Nanobody mutations against a CIA30 family protein from Longimonas

A lone methionine, set in a strand among arginines, marked the site described here, a patch of strands bordered by proline-rich loops. The target was a CIA30 family protein from Longimonas, possibly just one domain of it, and the binder was a nanobody of 121 residues. All structures and effects on binding below were predicted by computation, and none was measured in a laboratory.

Target sequence: MIMPLLSDASTLGPWTCVNDGVMGGQSTSRVMRRPDDGVLQFAGAVSLANNGGFASTKARCSVDLSGQTGIMLRLQGPPCRYRLTLRTEPGGRISYRVPFWATPQPATHYLPFAQLRPMRRGQPRPDAPPFAAASICEIGFLIGDKQAGDFVLHVHRIQAYAAL

Starting nanobody sequence: QVQLVETGGGLVQPGGSLRLSCAASGFTFSKAGMGWARQVPGKGLEWVSYIFSSGSQPYQDSVKGRFTISRDNAKSTVYLQMNSLKPEDTAVYYCATYYRDSSTGPITLSWGQGTQVTVSS

In silico complex, binder last:
Amino acid sequence: MIMPLLSDASTLGPWTCVNDGVMGGQSTSRVMRRPDDGVLQFAGAVSLANNGGFASTKARCSVDLSGQTGIMLRLQGPPCRYRLTLRTEPGGRISYRVPFWATPQPATHYLPFAQLRPMRRGQPRPDAPPFAAASICEIGFLIGDKQAGDFVLHVHRIQAYAAL
Amino acid sequence: QVQLVETGGGLVQPGGSLRLSCAASGFTFSKAGMGWARQVPGKGLEWVSYIFSSGSQPYQDSVKGRFTISRDNAKSTVYLQMNSLKPEDTAVYYCATYYRDSSTGPITLSWGQGTQVTVSS
Repeated sequence: MIMPLLSDASTLGPWTCVNDGVMGGQSTSRVMRRPDDGVLQFAGAVSLANNGGFASTKARCSVDLSGQTGIMLRLQGPPCRYRLTLRTEPGGRISYRVPFWATPQPATHYLPFAQLRPMRRGQPRPDAPPFAAASICEIGFLIGDKQAGDFVLHVHRIQAYAAL
Repeated sequence: QVQLVETGGGLVQPGGSLRLSCAASGFTFSKAGMGWARQVPGKGLEWVSYIFSSGSQPYQDSVKGRFTISRDNAKSTVYLQMNSLKPEDTAVYYCATYYRDSSTGPITLSWGQGTQVTVSS
């Protein structure tokens, strides 16, 4: 069962990019919402220079997804591994992440909350609190995993879903 | 005007080979990613392979080891060498690009018109 949650991003704040430049890296990205169809474009180039290697984008929110199984994404892009990122504490240090593989044709991805893994600065933190779907305050996308070069991700829909 | 023109399709016996070409114009080819997708009868559109401007070359699992994507930036052309062809490879093959018109503009996906590949005895 799929329940619409974020059909036009009215519940999400503005999207911003955070890249490895905060650590001296040289990766770039930009994010925009296309005015005609609301598709979110996250695009840029990953550079491994200066011990960098990531680009990310995120939006603030305040959503309670208690009772849901996970996030459904409809998206497309050149084949790259991305991570969905969620946070539950404003300004907190822990992000909860799950990988997915984009494809050039549009495809639907079901990403269960149970597959989220807590991370800080790209390092696993298995001692972090369990993911709490009641208090989601940030949603985002990250590309890293030593995938140097150009990338683009077109996100058509972001929704919550519940398994039957 | 972005243009992508595929050539090299045709009829081939199982186990045979074909080489597809896609001539591109209207954008800075060397900075764009190029790829191939196919419209398989009854299965919809699926990606085959992609080549990034950096040279990375991912493949769909069903074609790994049989298909090779390559590019020639001087000729603004991407290629798909298809070996050990199977009846399941029968499809219309489309060239695609993710390209940008300006350094600050949106990235756009464009498709070619397609070329038929038929693998049959």

Residues were numbered sequentially along each chain, so nanobody positions do not follow a standard antibody scheme. Each step made one mutation in the reference, meaning the best design up to that point, and was compared with it. The starting nanobody, which had no reliably predicted placement on the target, served as the initial reference.

Step 1 was Pro106Phe, in the nanobody's CDR3 loop. With the starting pose uncertain, no contacts could be assigned to the proline. The mutation brought a large predicted gain and became the reference. The nanobody now had a defined pose, with Phe106 resting against the target's Met32, Arg34 and Gln41. Methionine is a good partner for an aromatic ring, as are the carbon stretches of arginine and glutamine, so the larger nonpolar side chain probably anchored the loop on these strands. Removing proline may also have freed the backbone.

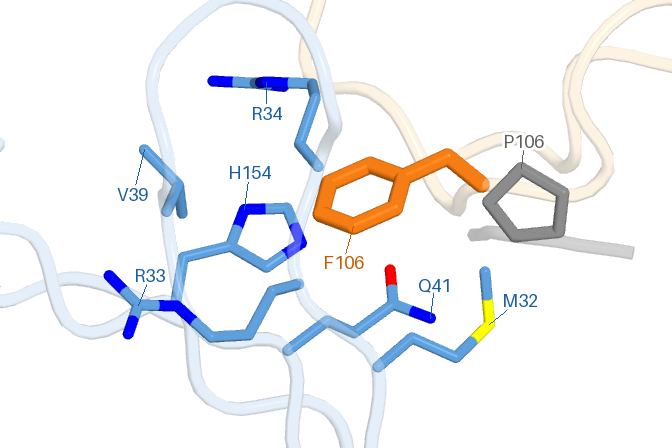
Pro106Phe near the target's Met32, Arg34 and Gln41, with the old side chain in gray, the new one in orange and target residues in blue. In every panel, a dashed line is a polar contact in that particular model; the description keeps to bonds found in a majority of the models.

Step 2 made Ile107Gln at the next CDR3 position. The isoleucine lay against the target's Gln41 and Val152, and its backbone hydrogen-bonded to the target's Gln41 and His154. A predicted loss followed, and the isoleucine stayed. Glutamine kept the same packing partners and backbone bonds, so the contacts alone did not explain the result. A flexible, polar side chain may have been a poorer neighbor for the target's valine. It also lacks isoleucine's branch at the beta carbon, which favors an extended backbone.

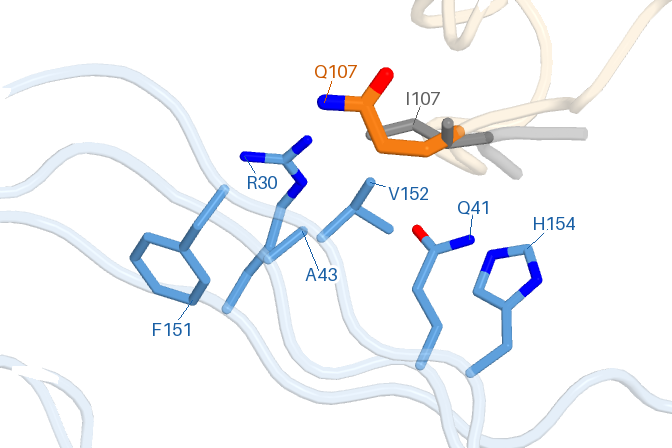
Ile107Gln beside the target's Gln41, Val152 and His154.

Step 3, Ile107Val, shortened the same nanobody side chain, which touched the target's Gln41 and Val152, by one carbon. Predicted binding was essentially unchanged, and the reference remained as it was. Valine preserved the backbone bonds and the contact with Val152 but no longer packed against Gln41. That bit of packing seemed dispensable when the residue was still nonpolar and beta-branched.

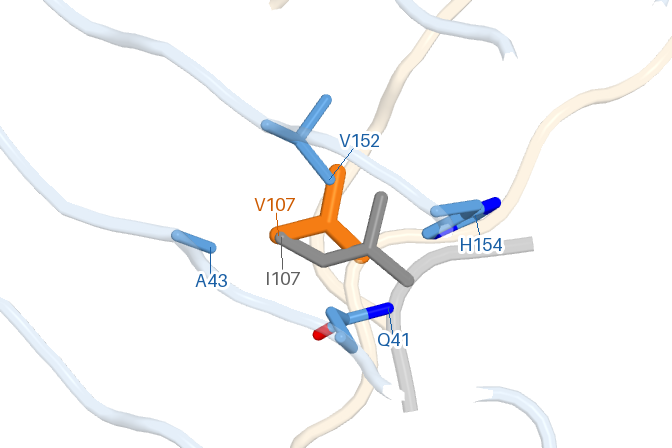
Ile107Val with the target's Gln41, Ala43, Val152 and His154.

Step 4 moved to CDR2 with Tyr50Asp. The nanobody's tyrosine sat against Pro78 and Pro79 in a target loop. The result was a large predicted loss, and the mutation was discarded. The variant could no longer be placed on the target with any certainty. Proline rings stack well on aromatic faces, and a short, charged aspartate likely removed that surface while bringing a carboxylate to a place with nothing to pair with it.

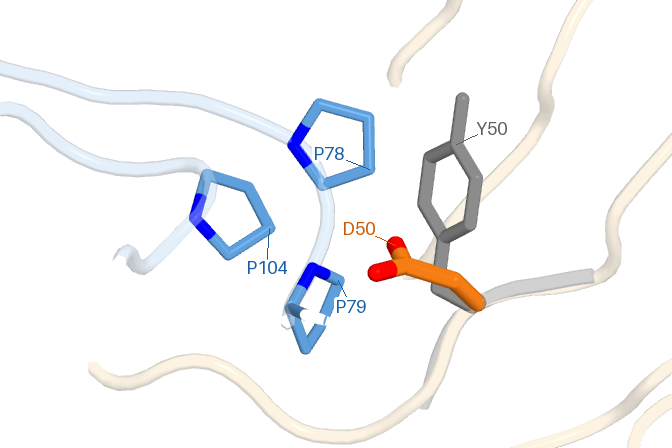
Tyr50Asp, laid onto the earlier design's pose, near the target's Pro78, Pro79 and Pro104.

In step 5, Ser53Gly removed a CDR2 side chain from a residue that hydrogen-bonded to the target's Asp150. There was no appreciable predicted gain or loss, and the serine was retained. Glycine made no lasting contact with the target. The bond to Asp150 was therefore probably worth little, as is common when water can satisfy both partners about equally well.

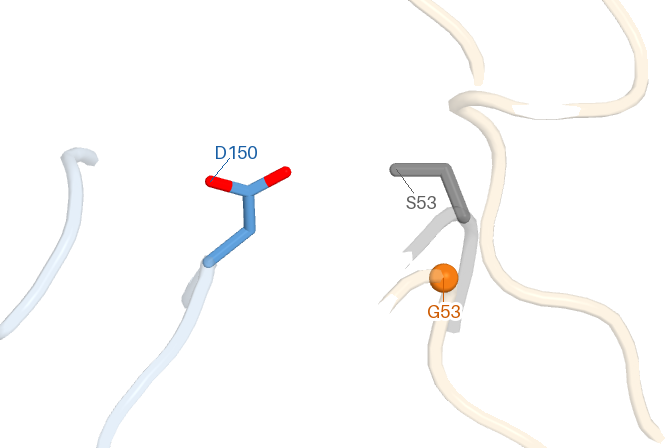
Ser53Gly and the target's Asp150.

Step 6 was Pro58Ile, also in CDR2, where the nanobody's proline touched the target's Pro79. This one registered as a predicted loss and was not carried forward. Isoleucine still met Pro79, and the backbone of the nanobody's Ser53 picked up a hydrogen bond to the target's Asp150. These contacts offered no explanation for the decline, although a bulky, branched residue may have fitted this part of the nanobody less comfortably.

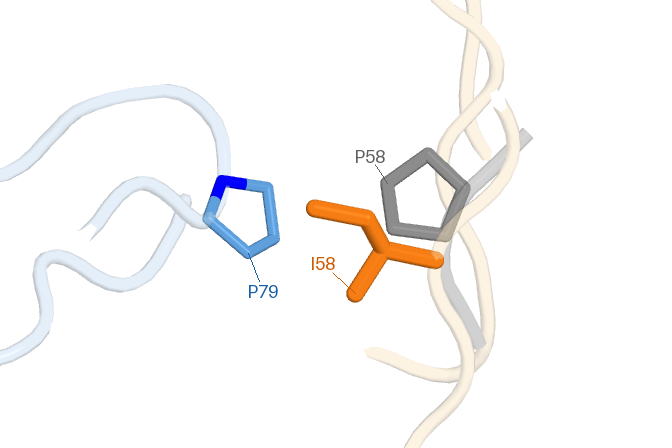
Pro58Ile next to the target's Pro79.

Step 7 tested Phe106Met in CDR3, replacing the ring that covered the target's Met32, Arg34 and Gln41. The prediction stayed about level, so the reference kept its phenylalanine. Methionine reached the same target residues. This suggested that the position did not require aromaticity, and that a long nonpolar side chain could fill the space about as well.

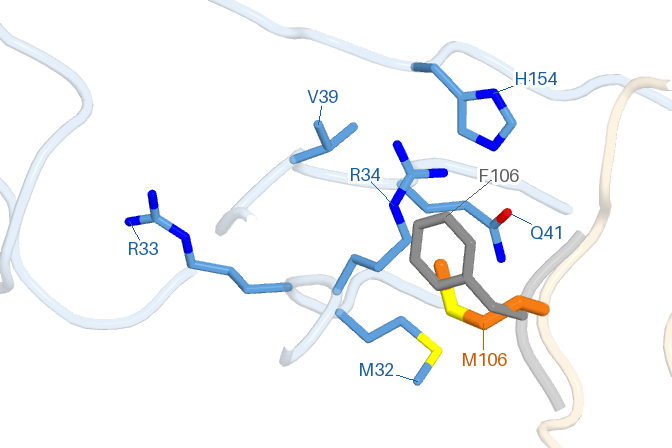
Phe106Met among the target's Met32, Arg33, Arg34 and Gln41.

Step 8, Phe106Gly, took away the nanobody side chain lying on the target's Met32, Arg34 and Gln41 altogether. It produced a large predicted loss and was dropped. As with the original proline, no dependable pose emerged. Since glycine leaves the backbone very free, escaping proline's rigidity was evidently not enough to account for step 1. The simplest reading of all the variants here was that the position needed nonpolar bulk long enough to reach the target's strands.

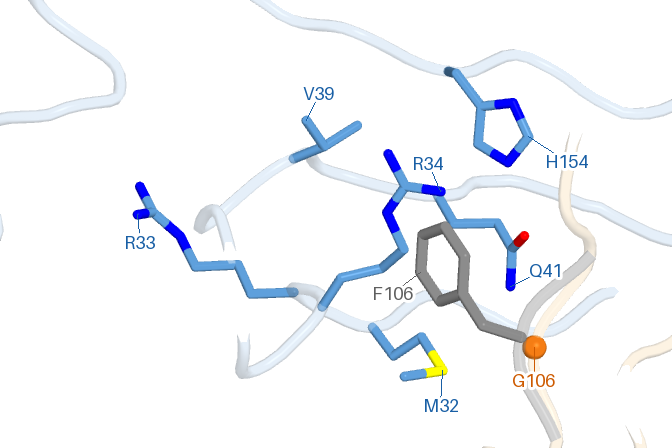
Phe106Gly with the target's Met32, Arg33, Arg34 and Gln41.

Step 9 introduced Tyr98Phe near the start of CDR3. The tyrosine packed against the target's Gly77, Pro78 and Val152 and hydrogen-bonded to the backbone of the target's Pro104. A predicted gain made this variant the new reference. Phenylalanine gave up the hydrogen bond, kept the other contacts and packed against Pro104 itself. In such nonpolar surroundings, the hydroxyl may have cost more to strip of water than its bond repaid, or it may have kept the ring from seating closely.

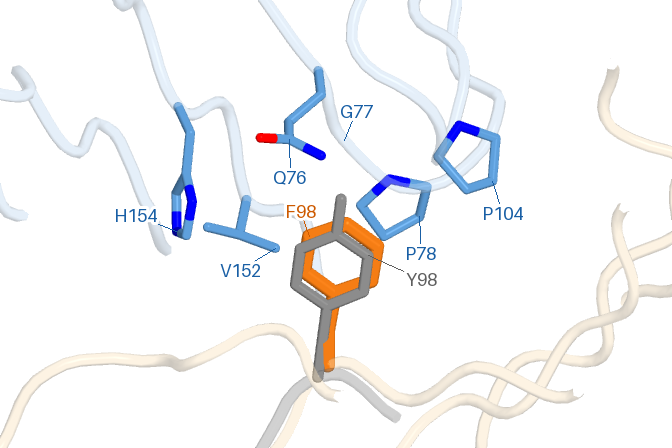
Tyr98Phe among the target's Gly77, Pro78, Pro104 and Val152.

Step 10 was Leu109Glu, toward the other end of CDR3, where the leucine only grazed the target's Gln76 and Pro104. The outcome was a predicted gain, and the glutamate joined Phe106 and Phe98 in the reference. Glu109 formed a salt bridge with the target's Arg34, hydrogen-bonded to its His154 and lay against its Gln76. Nearby, the nanobody's Phe98 added packing on Gln76 and His154, and the backbone of its Ile107 gained a hydrogen bond to Arg34. An acid seemed to suit this polar, basic corner better than a loosely engaged leucine, and it may have drawn the surrounding loop closer.

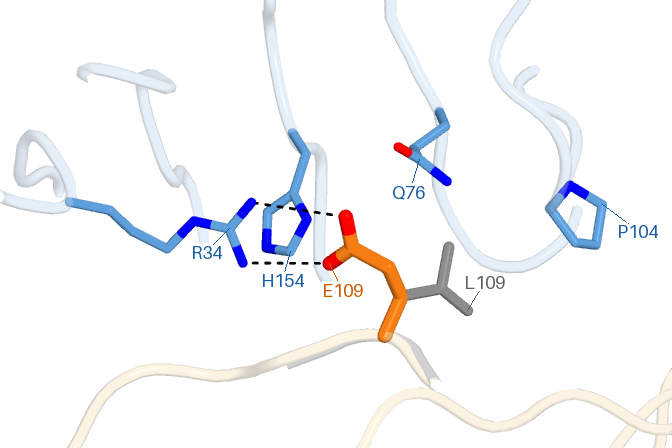
Leu109Glu with the target's Arg34, Gln76, Pro104 and His154.

Step 11 reversed a charge in CDR1 with Lys31Glu. The nanobody's lysine had no persistent contact with the target. The swap was neutral in the prediction and was not adopted. Glutamate made no stable contact either, which suggested that added negative charge did little without a partner within reach.

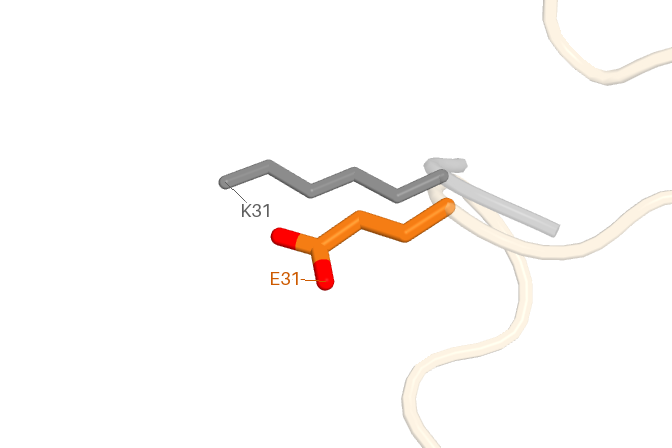
Lys31Glu, with no target residue close enough to be drawn.

Step 12 made Ile107Ala in CDR3. In the current reference, the isoleucine packed against the target's Gln41 and Val152, while its backbone bonded to the target's Arg34, Gln41 and His154. Alanine gave a predicted loss, leaving the reference in place. It still touched Val152 and bonded to Gln41 and His154, but its packing on Gln41 and its bond to Arg34 were gone. The nanobody's Glu109 also lost its salt bridge to Arg34 and its bond to His154, bonding to the target's Gln76 instead, and the nanobody's Phe106 regained contact with Gln41. Taken with the valine and glutamine results, this suggested that a beta-branched nonpolar residue helped hold the loop in a shape that served its neighbors too.

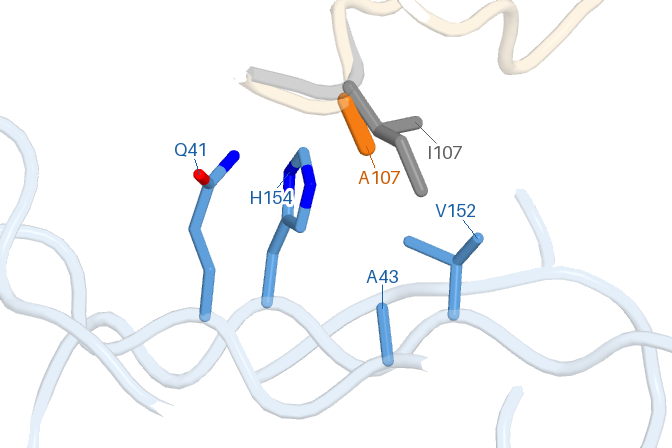
Ile107Ala beside the target's Gln41, Ala43, Val152 and His154.

Step 13, Tyr50Trp, enlarged the CDR2 ring that rested on the target's Pro78 and Pro79. Predicted binding hardly moved, and tyrosine remained in the reference. Tryptophan covered both prolines and extended to the target's Pro104, while the nanobody's Pro58 lost its contact with Pro79. The two changes may have offset each other. Set against the aspartate result, this pointed to a need for a broad aromatic face, with no clear reward for extra size.

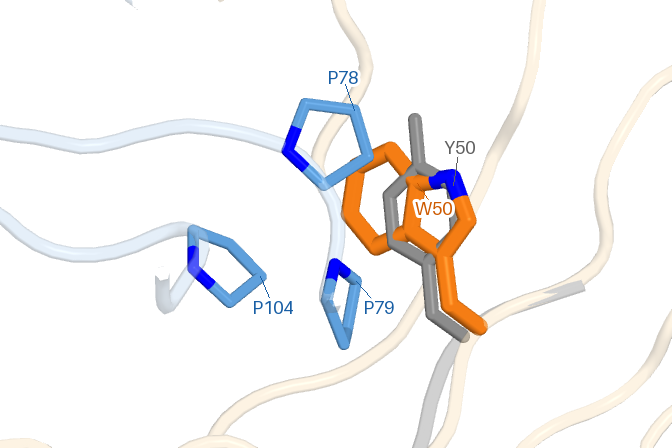
Tyr50Trp against the target's Pro78, Pro79 and Pro104.

Step 14 was Phe98His. The nanobody's phenylalanine by then touched the target's Gln76, Gly77, Pro78, Pro104, Val152 and His154. A large predicted loss ruled the mutation out. Histidine kept contact with Pro78, Pro104 and Val152 but fell away from Gln76, Gly77 and His154. Its smaller ring likely underfilled the space and placed polar nitrogens in a largely nonpolar setting. That agreed with phenylalanine's advantage over tyrosine, the other polar ring tried here.

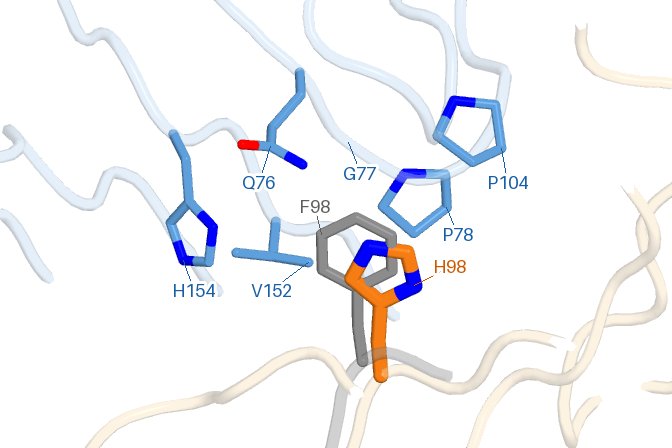
Phe98His among the target's Gln76, Gly77, Pro78, Pro104, Val152 and His154.

Step 15 tried Pro58Glu at the CDR2 proline that touched the target's Pro79. No real predicted gain or loss resulted, and the proline was kept. Glutamate also lay against Pro79 and formed no salt bridge. Its tolerance showed that proline was not essential here in the models, and hinted that isoleucine's trouble lay in its own shape, though the contacts did not settle the matter.

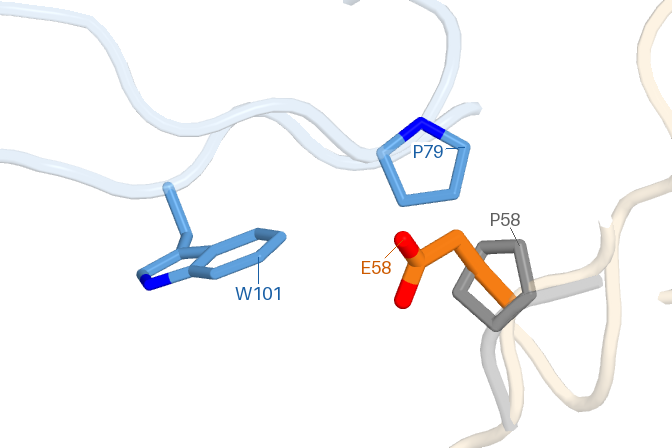
Pro58Glu near the target's Pro79 and Trp101.

The best design overall was the one from step 10, carrying Tyr98Phe, Pro106Phe and Leu109Glu. It represented a large predicted gain over the start and had a confidently modelled interface.

Final nanobody sequence: QVQLVETGGGLVQPGGSLRLSCAASGFTFSKAGMGWARQVPGKGLEWVSYIFSSGSQPYQDSVKGRFTISRDNAKSTVYLQMNSLKPEDTAVYYCATFYRDSSTGFITESWGQGTQVTVSS

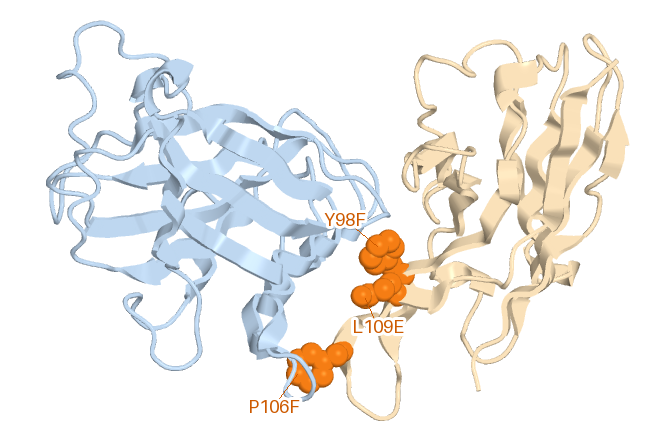
The whole final complex, with the target in pale blue, the nanobody in pale orange and the side chains that differ from the start as orange spheres.

On the target's strands, the predictions favored a large nonpolar side chain at nanobody position 106, either phenylalanine or methionine. In the final model Phe106 covered the target's Met32, Arg33, Arg34 and Pro35. They also favored isoleucine or valine at 107, next to the target's Val152 and with its backbone bonded to the target's Gln41 and His154, and glutamate at 109 to engage the target's Arg34 and His154.

Against the proline-rich loops, the predictions favored aromatic rings: phenylalanine at nanobody position 98, between the target's Pro78, Pro104 and Val152, and tyrosine or tryptophan at 50, over the target's Pro78 and Pro79. The nanobody's Phe52 and its framework residues Leu45, Trp47 and Trp111 also packed on these loops, but were never varied. Nor was its Arg100, which sat near the like-charged Arg30 of the target.

Nanobody positions 31 and 53 were indifferent to the changes tried, and 58 accepted glutamate. The choices the predictions disfavored were glycine or proline at 106, glutamine or alanine at 107, aspartate at 50, isoleucine at 58 and a polar ring at 98, above all histidine.